A minibinder against ketosteroid isomerase

The surface we are looking at belongs to a ketosteroid isomerase from Actinomycetes. It is a patch of strands and loops with a little helix, offering two aromatic rings, several glycines and a scattering of charges, mostly negative.

Here is the target: MSTIPAAIERFVSATNDGDTEAFVAAFTPDAYLNDWGREFHGRDGVRSWSSTDNIGVQSHFDVVSVEQPDSPGTYVVVLRVSGNGYNGTGPLTFVLQDGLIARLIISE

And here is our starting binder, 88 residues long: GLPKKLRDTFDIEFTAKDKDGKIVPVKVILTVETDNPNITEKQLYGLGKRLVAKIIYGTKKYLKEGMSLEEITKRLSNYFNFSLTLVN

This is the structural model for those sequences.
């Protein structure tokens, strides 16, 4: 039985609610986000990504599955994404640190 | 006031290495389109530009993993749900 960590739940709910500050707060201050090779650093980078690729294009997430591989603090979440930007379904890999998202890798 | 469909086409060339280190020239032809009346031409262009960047990254990754351009085209077209051609 998989339980979705609070930071990942916040990532999903903040996106669905269009709440940029709650979204950014789900990440560590020095977070790393990689979206199919596009790199973003820190909370400022995460905010920038959200404005162009996520909340700024009215993304909506439905959680399809959650898997925790053998790496501590790592979660692979398959999201169905809809909205005015990217539409599709794919895995997102979250690495948590101190209950916040330290790394987010978006690709297969 | 928008037409029934907006459309934009990207034609981009790059090079990559396959799993054996051989240089593979690749041409990306990407068409993005929408019938969503809330999407502007500028938003569609921005989406297309970001998709091209992701396609180049994914193509380089999968070529290095040993996939053919035909396999990569199918994989990326399904993932991003857009009309895509990769040729060399």
């Amino acid at each position: 039985m998989s339980t979705i960590p609070a930071a990942i739940e916040r990532f999903v709910s903040a996106t669905n609610d269009g709440d940029t500050e709650a979204f950014v707060a789900a990440f560590t201050p020095d977070a790393y986000l990689n979206d199919w090779g596009r790199e973003f650093h820190g909370r400022d980078g995460v905010r920038s990504w959200s404005s162009t690729d996520n909340i700024g294009v009215q993304s909506h997430f439905d959680v399809v599955s959650v898997e925790q591989p053998d790496s501590p603090g790592t979660y692979v979440v398959v999201l169905r994404v809809s909205g005015n930007g990217y539409n599709g379904t794919g895995p997102l890999t979250f690495v948590l640190q101190d209950g916040l998202i330290a790394r987010l890798i978006i690709s297969e | 006031g928008l037409p029934k469909k907006l459309r934009d086409t990207f034609d981009i060339e790059f090079t990559a290495k396959d799993k054996d280190g051989k240089i593979v020239p690749v041409k990306v032809i990407l068409t993005v389109e929408t019938d969503n009346p809330n999407i502007t031409e500028k938003q569609l262009y921005g989406l297309g530009k970001r998709l091209v960047a992701k396609i180049i990254y994914g193509t380089k990754k999968y070529l290095k993993e040993g996939m053919s351009l035909e396999e990569i085209t199918k994989r990326l077209s399904n993932y991003f749900n857009f009309s895509l051609t990769l040729v060399n």

The binder covers this patch mainly with two helices and a loop. Every structure and outcome here is computed, with no affinity measured. Each design makes replacements in the best sequence so far, which we call the baseline, and is compared with it.

We begin with R50T and Y57L, in the binder's first helix. Arg50 forms a salt bridge with target Asp53 and touches Arg38 and the Thr52 backbone, while Tyr57 lies against target Trp36 and Gly37. The model says the pair greatly weakens the interface. It cannot place this binder reliably, and either replacement could be responsible.

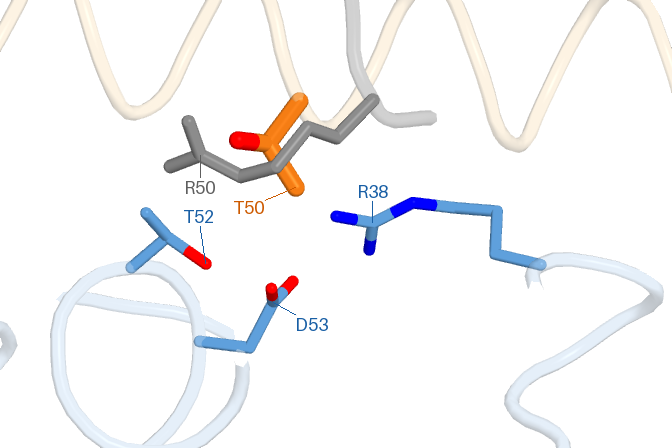
R50T near target Arg38, Thr52 and Asp53, with the old side chain gray, the new one orange and the target's residues blue. These views use one predicted model apiece and draw its polar contacts as dashes; only those that persist from model to model count as bonds in the text.

Next is R75D, in the second helix, where the arginine forms a salt bridge with target Glu108. Should the binder carry it, its affinity is expected to fall. No dependable structure emerges, but an aspartate facing a glutamate would plausibly turn attraction into repulsion.

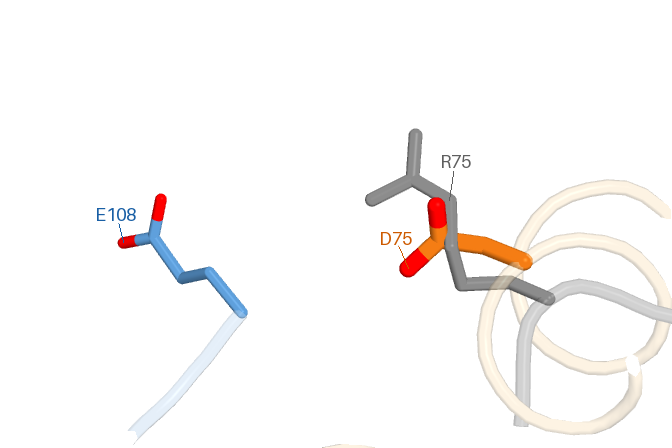
R75D beside target Glu108.

One position along, L76N replaces a leucine resting on target Trp36. Predicted binding strength seems far lower than for the baseline. The binder's placement is uncertain, though a small polar amide is probably a poor partner for the broad indole ring.

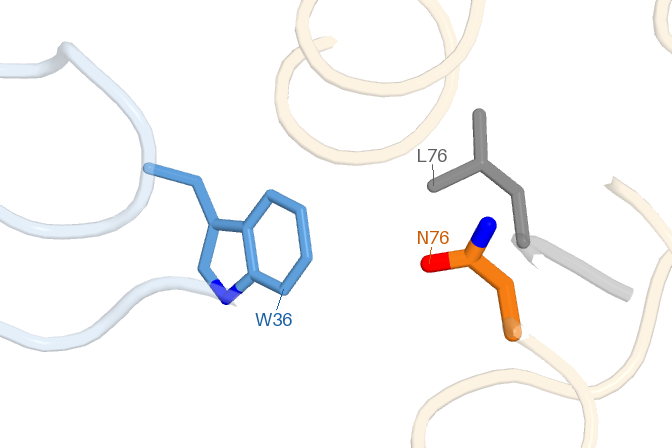
L76N beside target Trp36.

Now take R50M and Y62R. Binder Arg50 pairs with target Asp53, and binder Tyr62 hydrogen-bonds to target Glu108. With these replacements, the modelled complex seems more loosely bound. Arg62 gains a salt bridge to Glu108, but Met50 merely leans on Asp53, suggesting that the new charge pair cannot make up for the lost one.

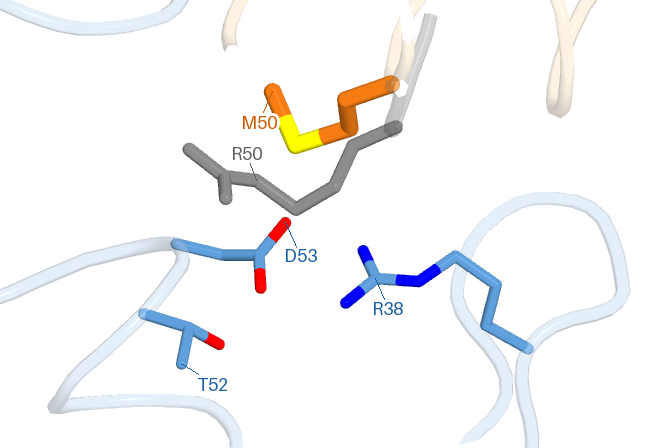
R50M among target Arg38, Thr52 and Asp53.

I39V shortens a loop residue touching target Asn84, and Q43M replaces a first-helix glutamine with no lasting target contact. Looking at this pair, the computed verdict is strongly favorable, and it becomes the baseline. Val39 still meets Asn84, Met43 grazes target Gln58 and Asn84, and binder Arg75 settles against Glu108. These small changes hardly explain so large a gain, and we cannot divide the credit.

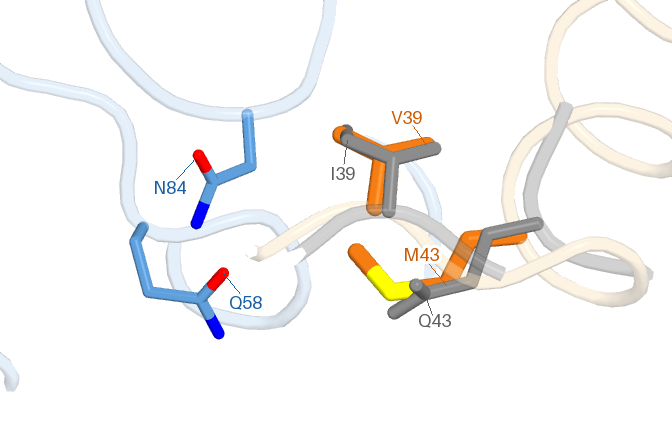
I39V and Q43M near target Gln58 and Asn84.

Then come L47Y, at a first-helix leucine lying on target Gly85, and S83K, at a strand position without a steady target partner. The model says they strengthen the interface, so both are carried forward. Tyr47 reaches target Tyr86 as well as Gly85, while Lys83 finds no partner. The ring's wider coverage may be the reason, although it is not tested alone.

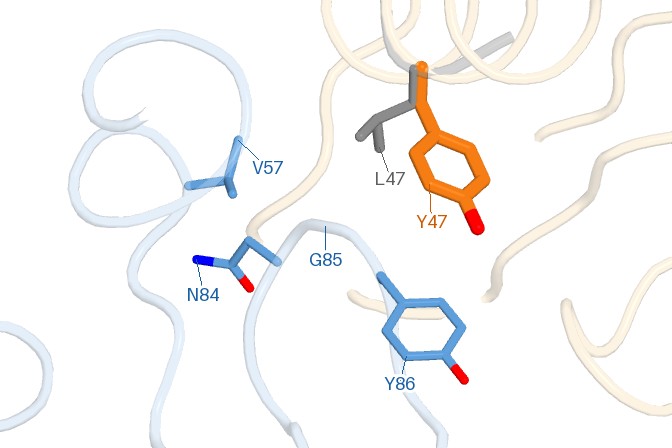
L47Y near target Val57, Asn84, Gly85 and Tyr86.

F82V changes a binder loop residue that makes no regular contact with the target. Should the binder carry it, its affinity is predicted to rise, and it joins the baseline. The valine makes no regular contact either, so the interface offers no explanation.

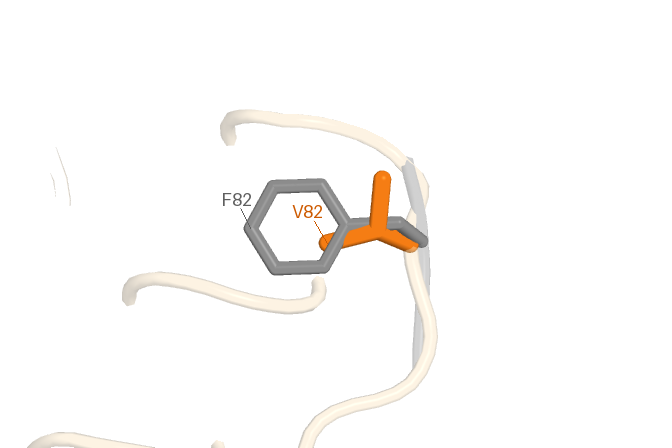
F82V, with no target residue close enough to draw.

Consider Y62W with F80V. Binder Tyr62 hydrogen-bonds to target Glu108, and Phe80, in the second helix, sits against target Trp36 and Tyr86. Computed binding strength seems far below the baseline's. There is no trustworthy arrangement to inspect; valine may be too short to span both rings, or tryptophan may fit badly.

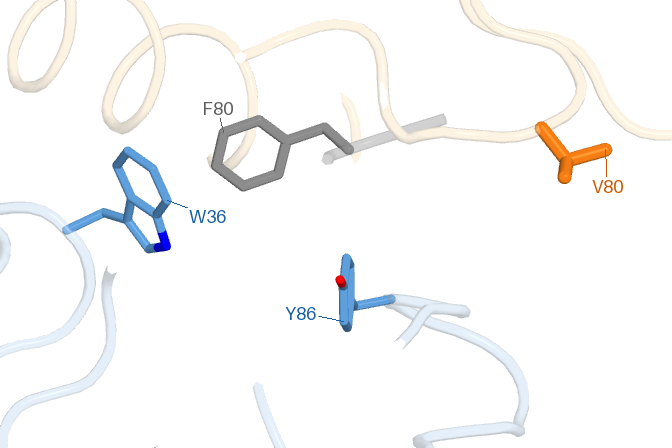
F80V laid onto the earlier design's pose, with target Trp36 and Tyr86.

R75A removes the arginine paired with target Glu108, while Y79R replaces a tyrosine touching target Trp36, Tyr86 and Glu108. With both, the predicted complex seems about as tightly bound, and the baseline stays. Ala75 loses contact, but Arg79 lies along Trp36 and Glu108 and hydrogen-bonds to Tyr86 and the Glu108 backbone. Its long, positive side chain may cover for both old residues.

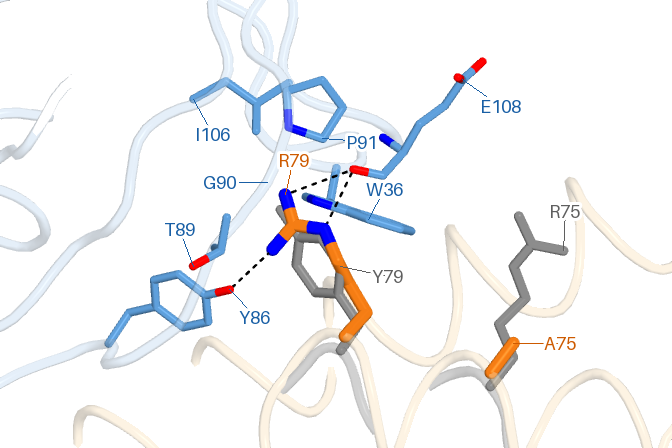
Y79R and R75A, with target residues including Trp36, Tyr86 and Glu108.

A53I enlarges a first-helix alanine touching target Arg38, and Y62R again replaces the tyrosine bonded to target Glu108. Looking at these two, the predicted verdict is unfavorable. Ile53 keeps its contact, and Arg62 reaches both Glu108 and Trp36, yet binder Tyr79 loses its hydrogen bond to Trp36. Perhaps the new side chains disturb the fit nearby.

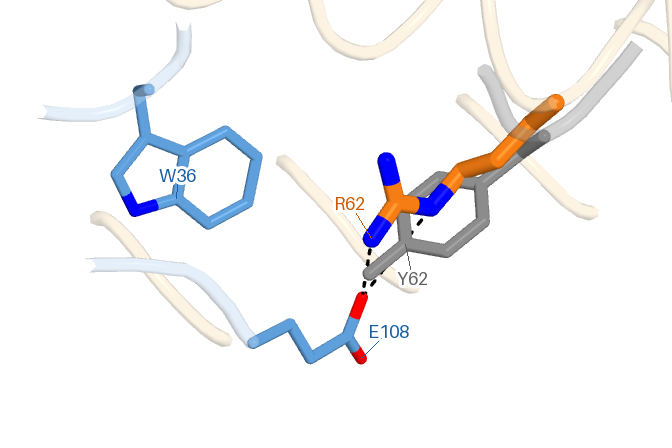
Y62R with target Trp36 and Glu108.

R75Y and L76F put rings where the binder meets target Glu108 and Trp36, respectively. The model says this weakens the interface. Phe76 stays on Trp36, and Tyr75 only brushes it. Glu108 loses its salt bridge and its contacts with binder Tyr62 and Tyr79, which probably contributes to the decline.

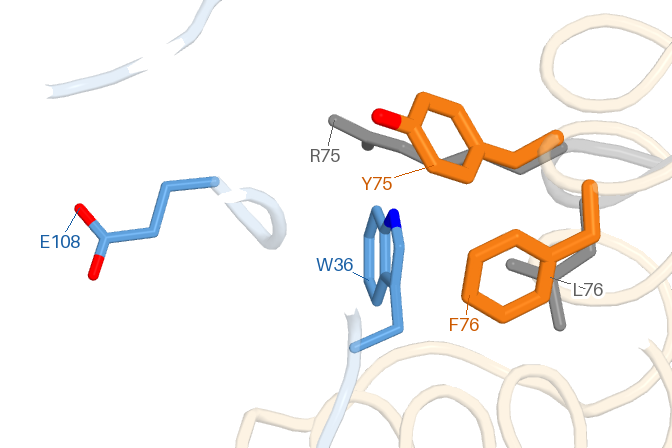
L76F and R75Y with target Trp36 and Glu108.

Y57M and F80G replace two rings that touch target Trp36, the first also meeting Gly37 and the second Tyr86. Should the binder carry both, its affinity is expected to fall sharply. The model settles on no convincing complex. Lost packing is a likely cause, and glycine may also loosen the helix.

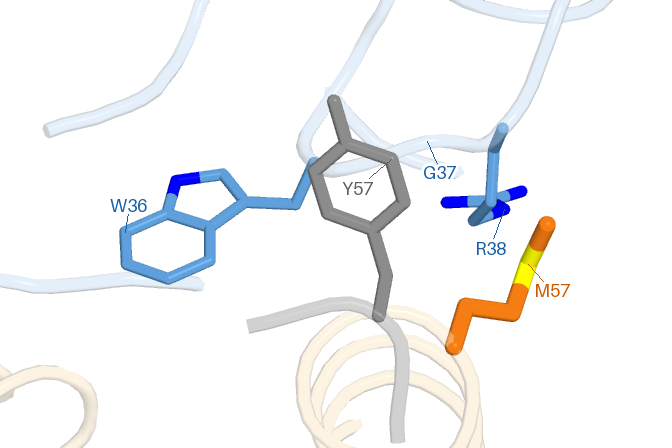
Y57M near target Trp36, Gly37 and Arg38.

At those same two positions around target Trp36, we now try Y57V and F80W. Predicted binding strength seems lower than for the baseline. Both new residues keep their target partners, but binder Tyr79 loses its hydrogen bonds to Trp36 and Tyr86. The altered shapes may shift the fit enough to break them.

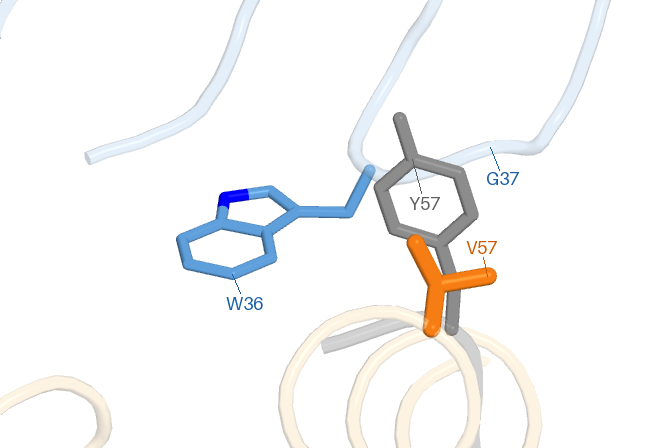
Y57V beside target Trp36 and Gly37.

V28F changes a binder strand residue with no persistent target contact, and Y47F takes the hydroxyl off the ring covering target Gly85 and Tyr86. With this pair, the modelled complex seems about as tightly bound, so we keep the baseline. Phe28 stays clear of the target and Phe47 holds both contacts, suggesting that the hydroxyl matters little.

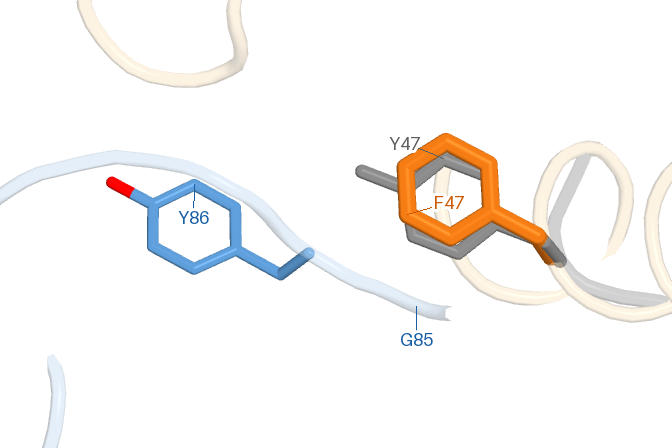
Y47F beside target Gly85 and Tyr86.

G58F adds a ring at a first-helix glycine that just skims target Trp36. With it, Y79M replaces the tyrosine contacting target Trp36, Tyr86 and Glu108. Looking at this design, the computed verdict is strongly unfavorable. Without a reliable structure, we can only suspect crowding at binder position 58, lost contacts at 79, or both.

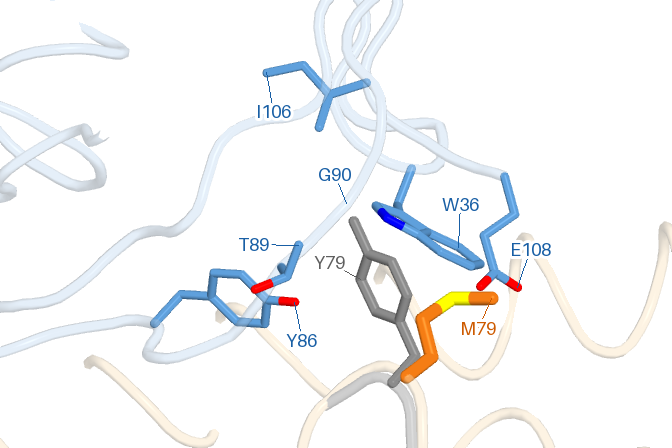
Y79M laid onto the earlier design's pose, with target residues including Trp36, Tyr86 and Glu108.

Next are N36H and K54I. The binder's loop residue Asn36 hydrogen-bonds to target Asn84, and its first-helix Lys54 bridges target Asp35 and Asp53 while touching Trp36 and Arg38. The model says these replacements greatly weaken the interface. His36 preserves the hydrogen bond, whereas Ile54 retains only Trp36. Leaving the aspartates without their lysine seems the likelier cause.

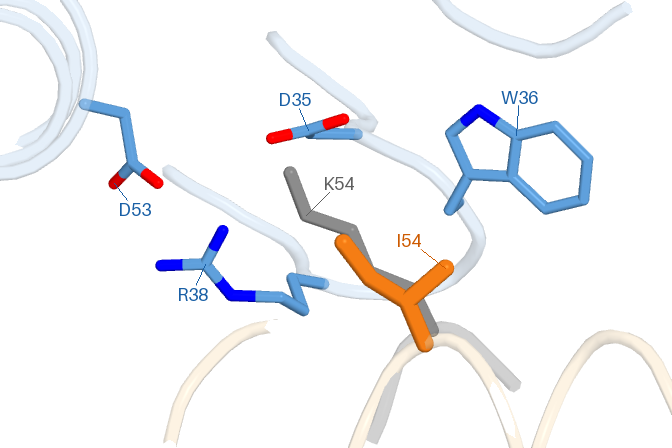
K54I among target Asp35, Trp36, Arg38 and Asp53.

R50T and Y79N shorten the arginine paired with target Asp53 and the tyrosine spanning target Trp36, Tyr86 and Glu108. Should the binder carry them, its predicted affinity drops steeply. Thr50 touches only target Arg38, and Asn79 only Trp36. Both remain polar, but apparently lack the reach to make the old bonds.

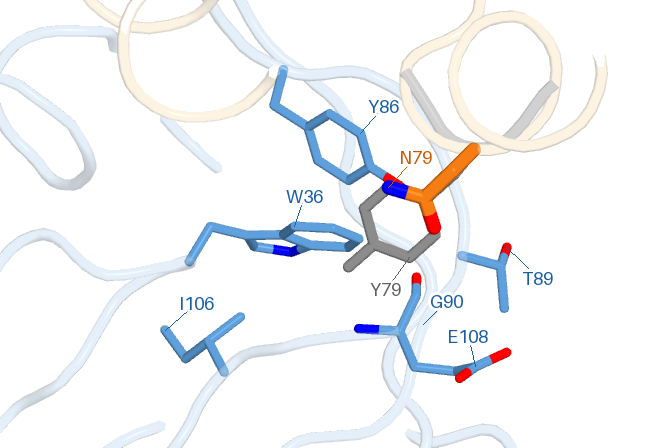
Y79N with target residues including Trp36, Tyr86 and Glu108.

R50V and R75Y replace the arginines that pair with target Asp53 and Glu108. Computed binding strength seems far lower than for the baseline. Val50 meets only target Arg38, and although Tyr75 hydrogen-bonds to the Glu108 backbone, binder Tyr62 and Tyr79 lose hydrogen bonds to Glu108 and Trp36, respectively. Removing positive charge from beside these acids probably contributes.

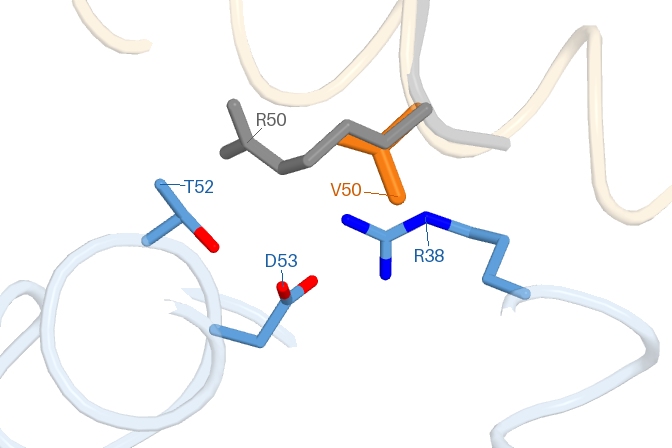
R50V among target Arg38, Thr52 and Asp53.

The best design overall therefore carries I39V, Q43M, L47Y, F82V and S83K. It is predicted to bind far better than the start, and its interface is modelled with confidence.

Its sequence is: GLPKKLRDTFDIEFTAKDKDGKIVPVKVILTVETDNPNVTEKMLYGYGKRLVAKIIYGTKKYLKEGMSLEEITKRLSNYFNVKLTLVN

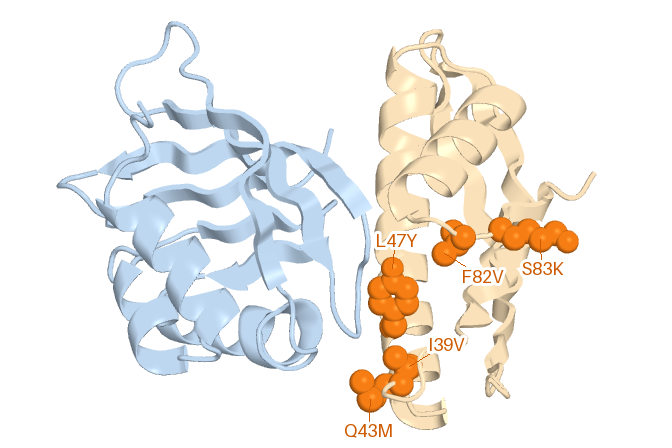
The whole final complex, with the target pale blue, the binder pale orange and the side chains that differ from the start as orange spheres.

So what does this target want? The predictions favor a hydrophobic surround for its Trp36 and Tyr86, built from binder Tyr57, Leu76, Tyr79 and Phe80, with either tyrosine or phenylalanine at 47. Position 79 seems to need a large side chain that both packs and hydrogen-bonds. For the target's acids, they favor long, positive side chains: binder Arg50 and Lys54 at the aspartates, and Arg75, assisted by Tyr62, at Glu108. Alanine at 75 is tolerated when arginine occupies 79. They also favor binder Val39 with Met43, and Val82, for reasons the contacts leave open.

Most replacements come in pairs, so the clearest warnings are against an acid at binder position 75 and a small polar residue at 76. More tentatively, the predictions discourage removing the charge at 50 or 54, shrinking the rings at 57, 79 or 80, replacing Tyr62, and adding bulk at 58.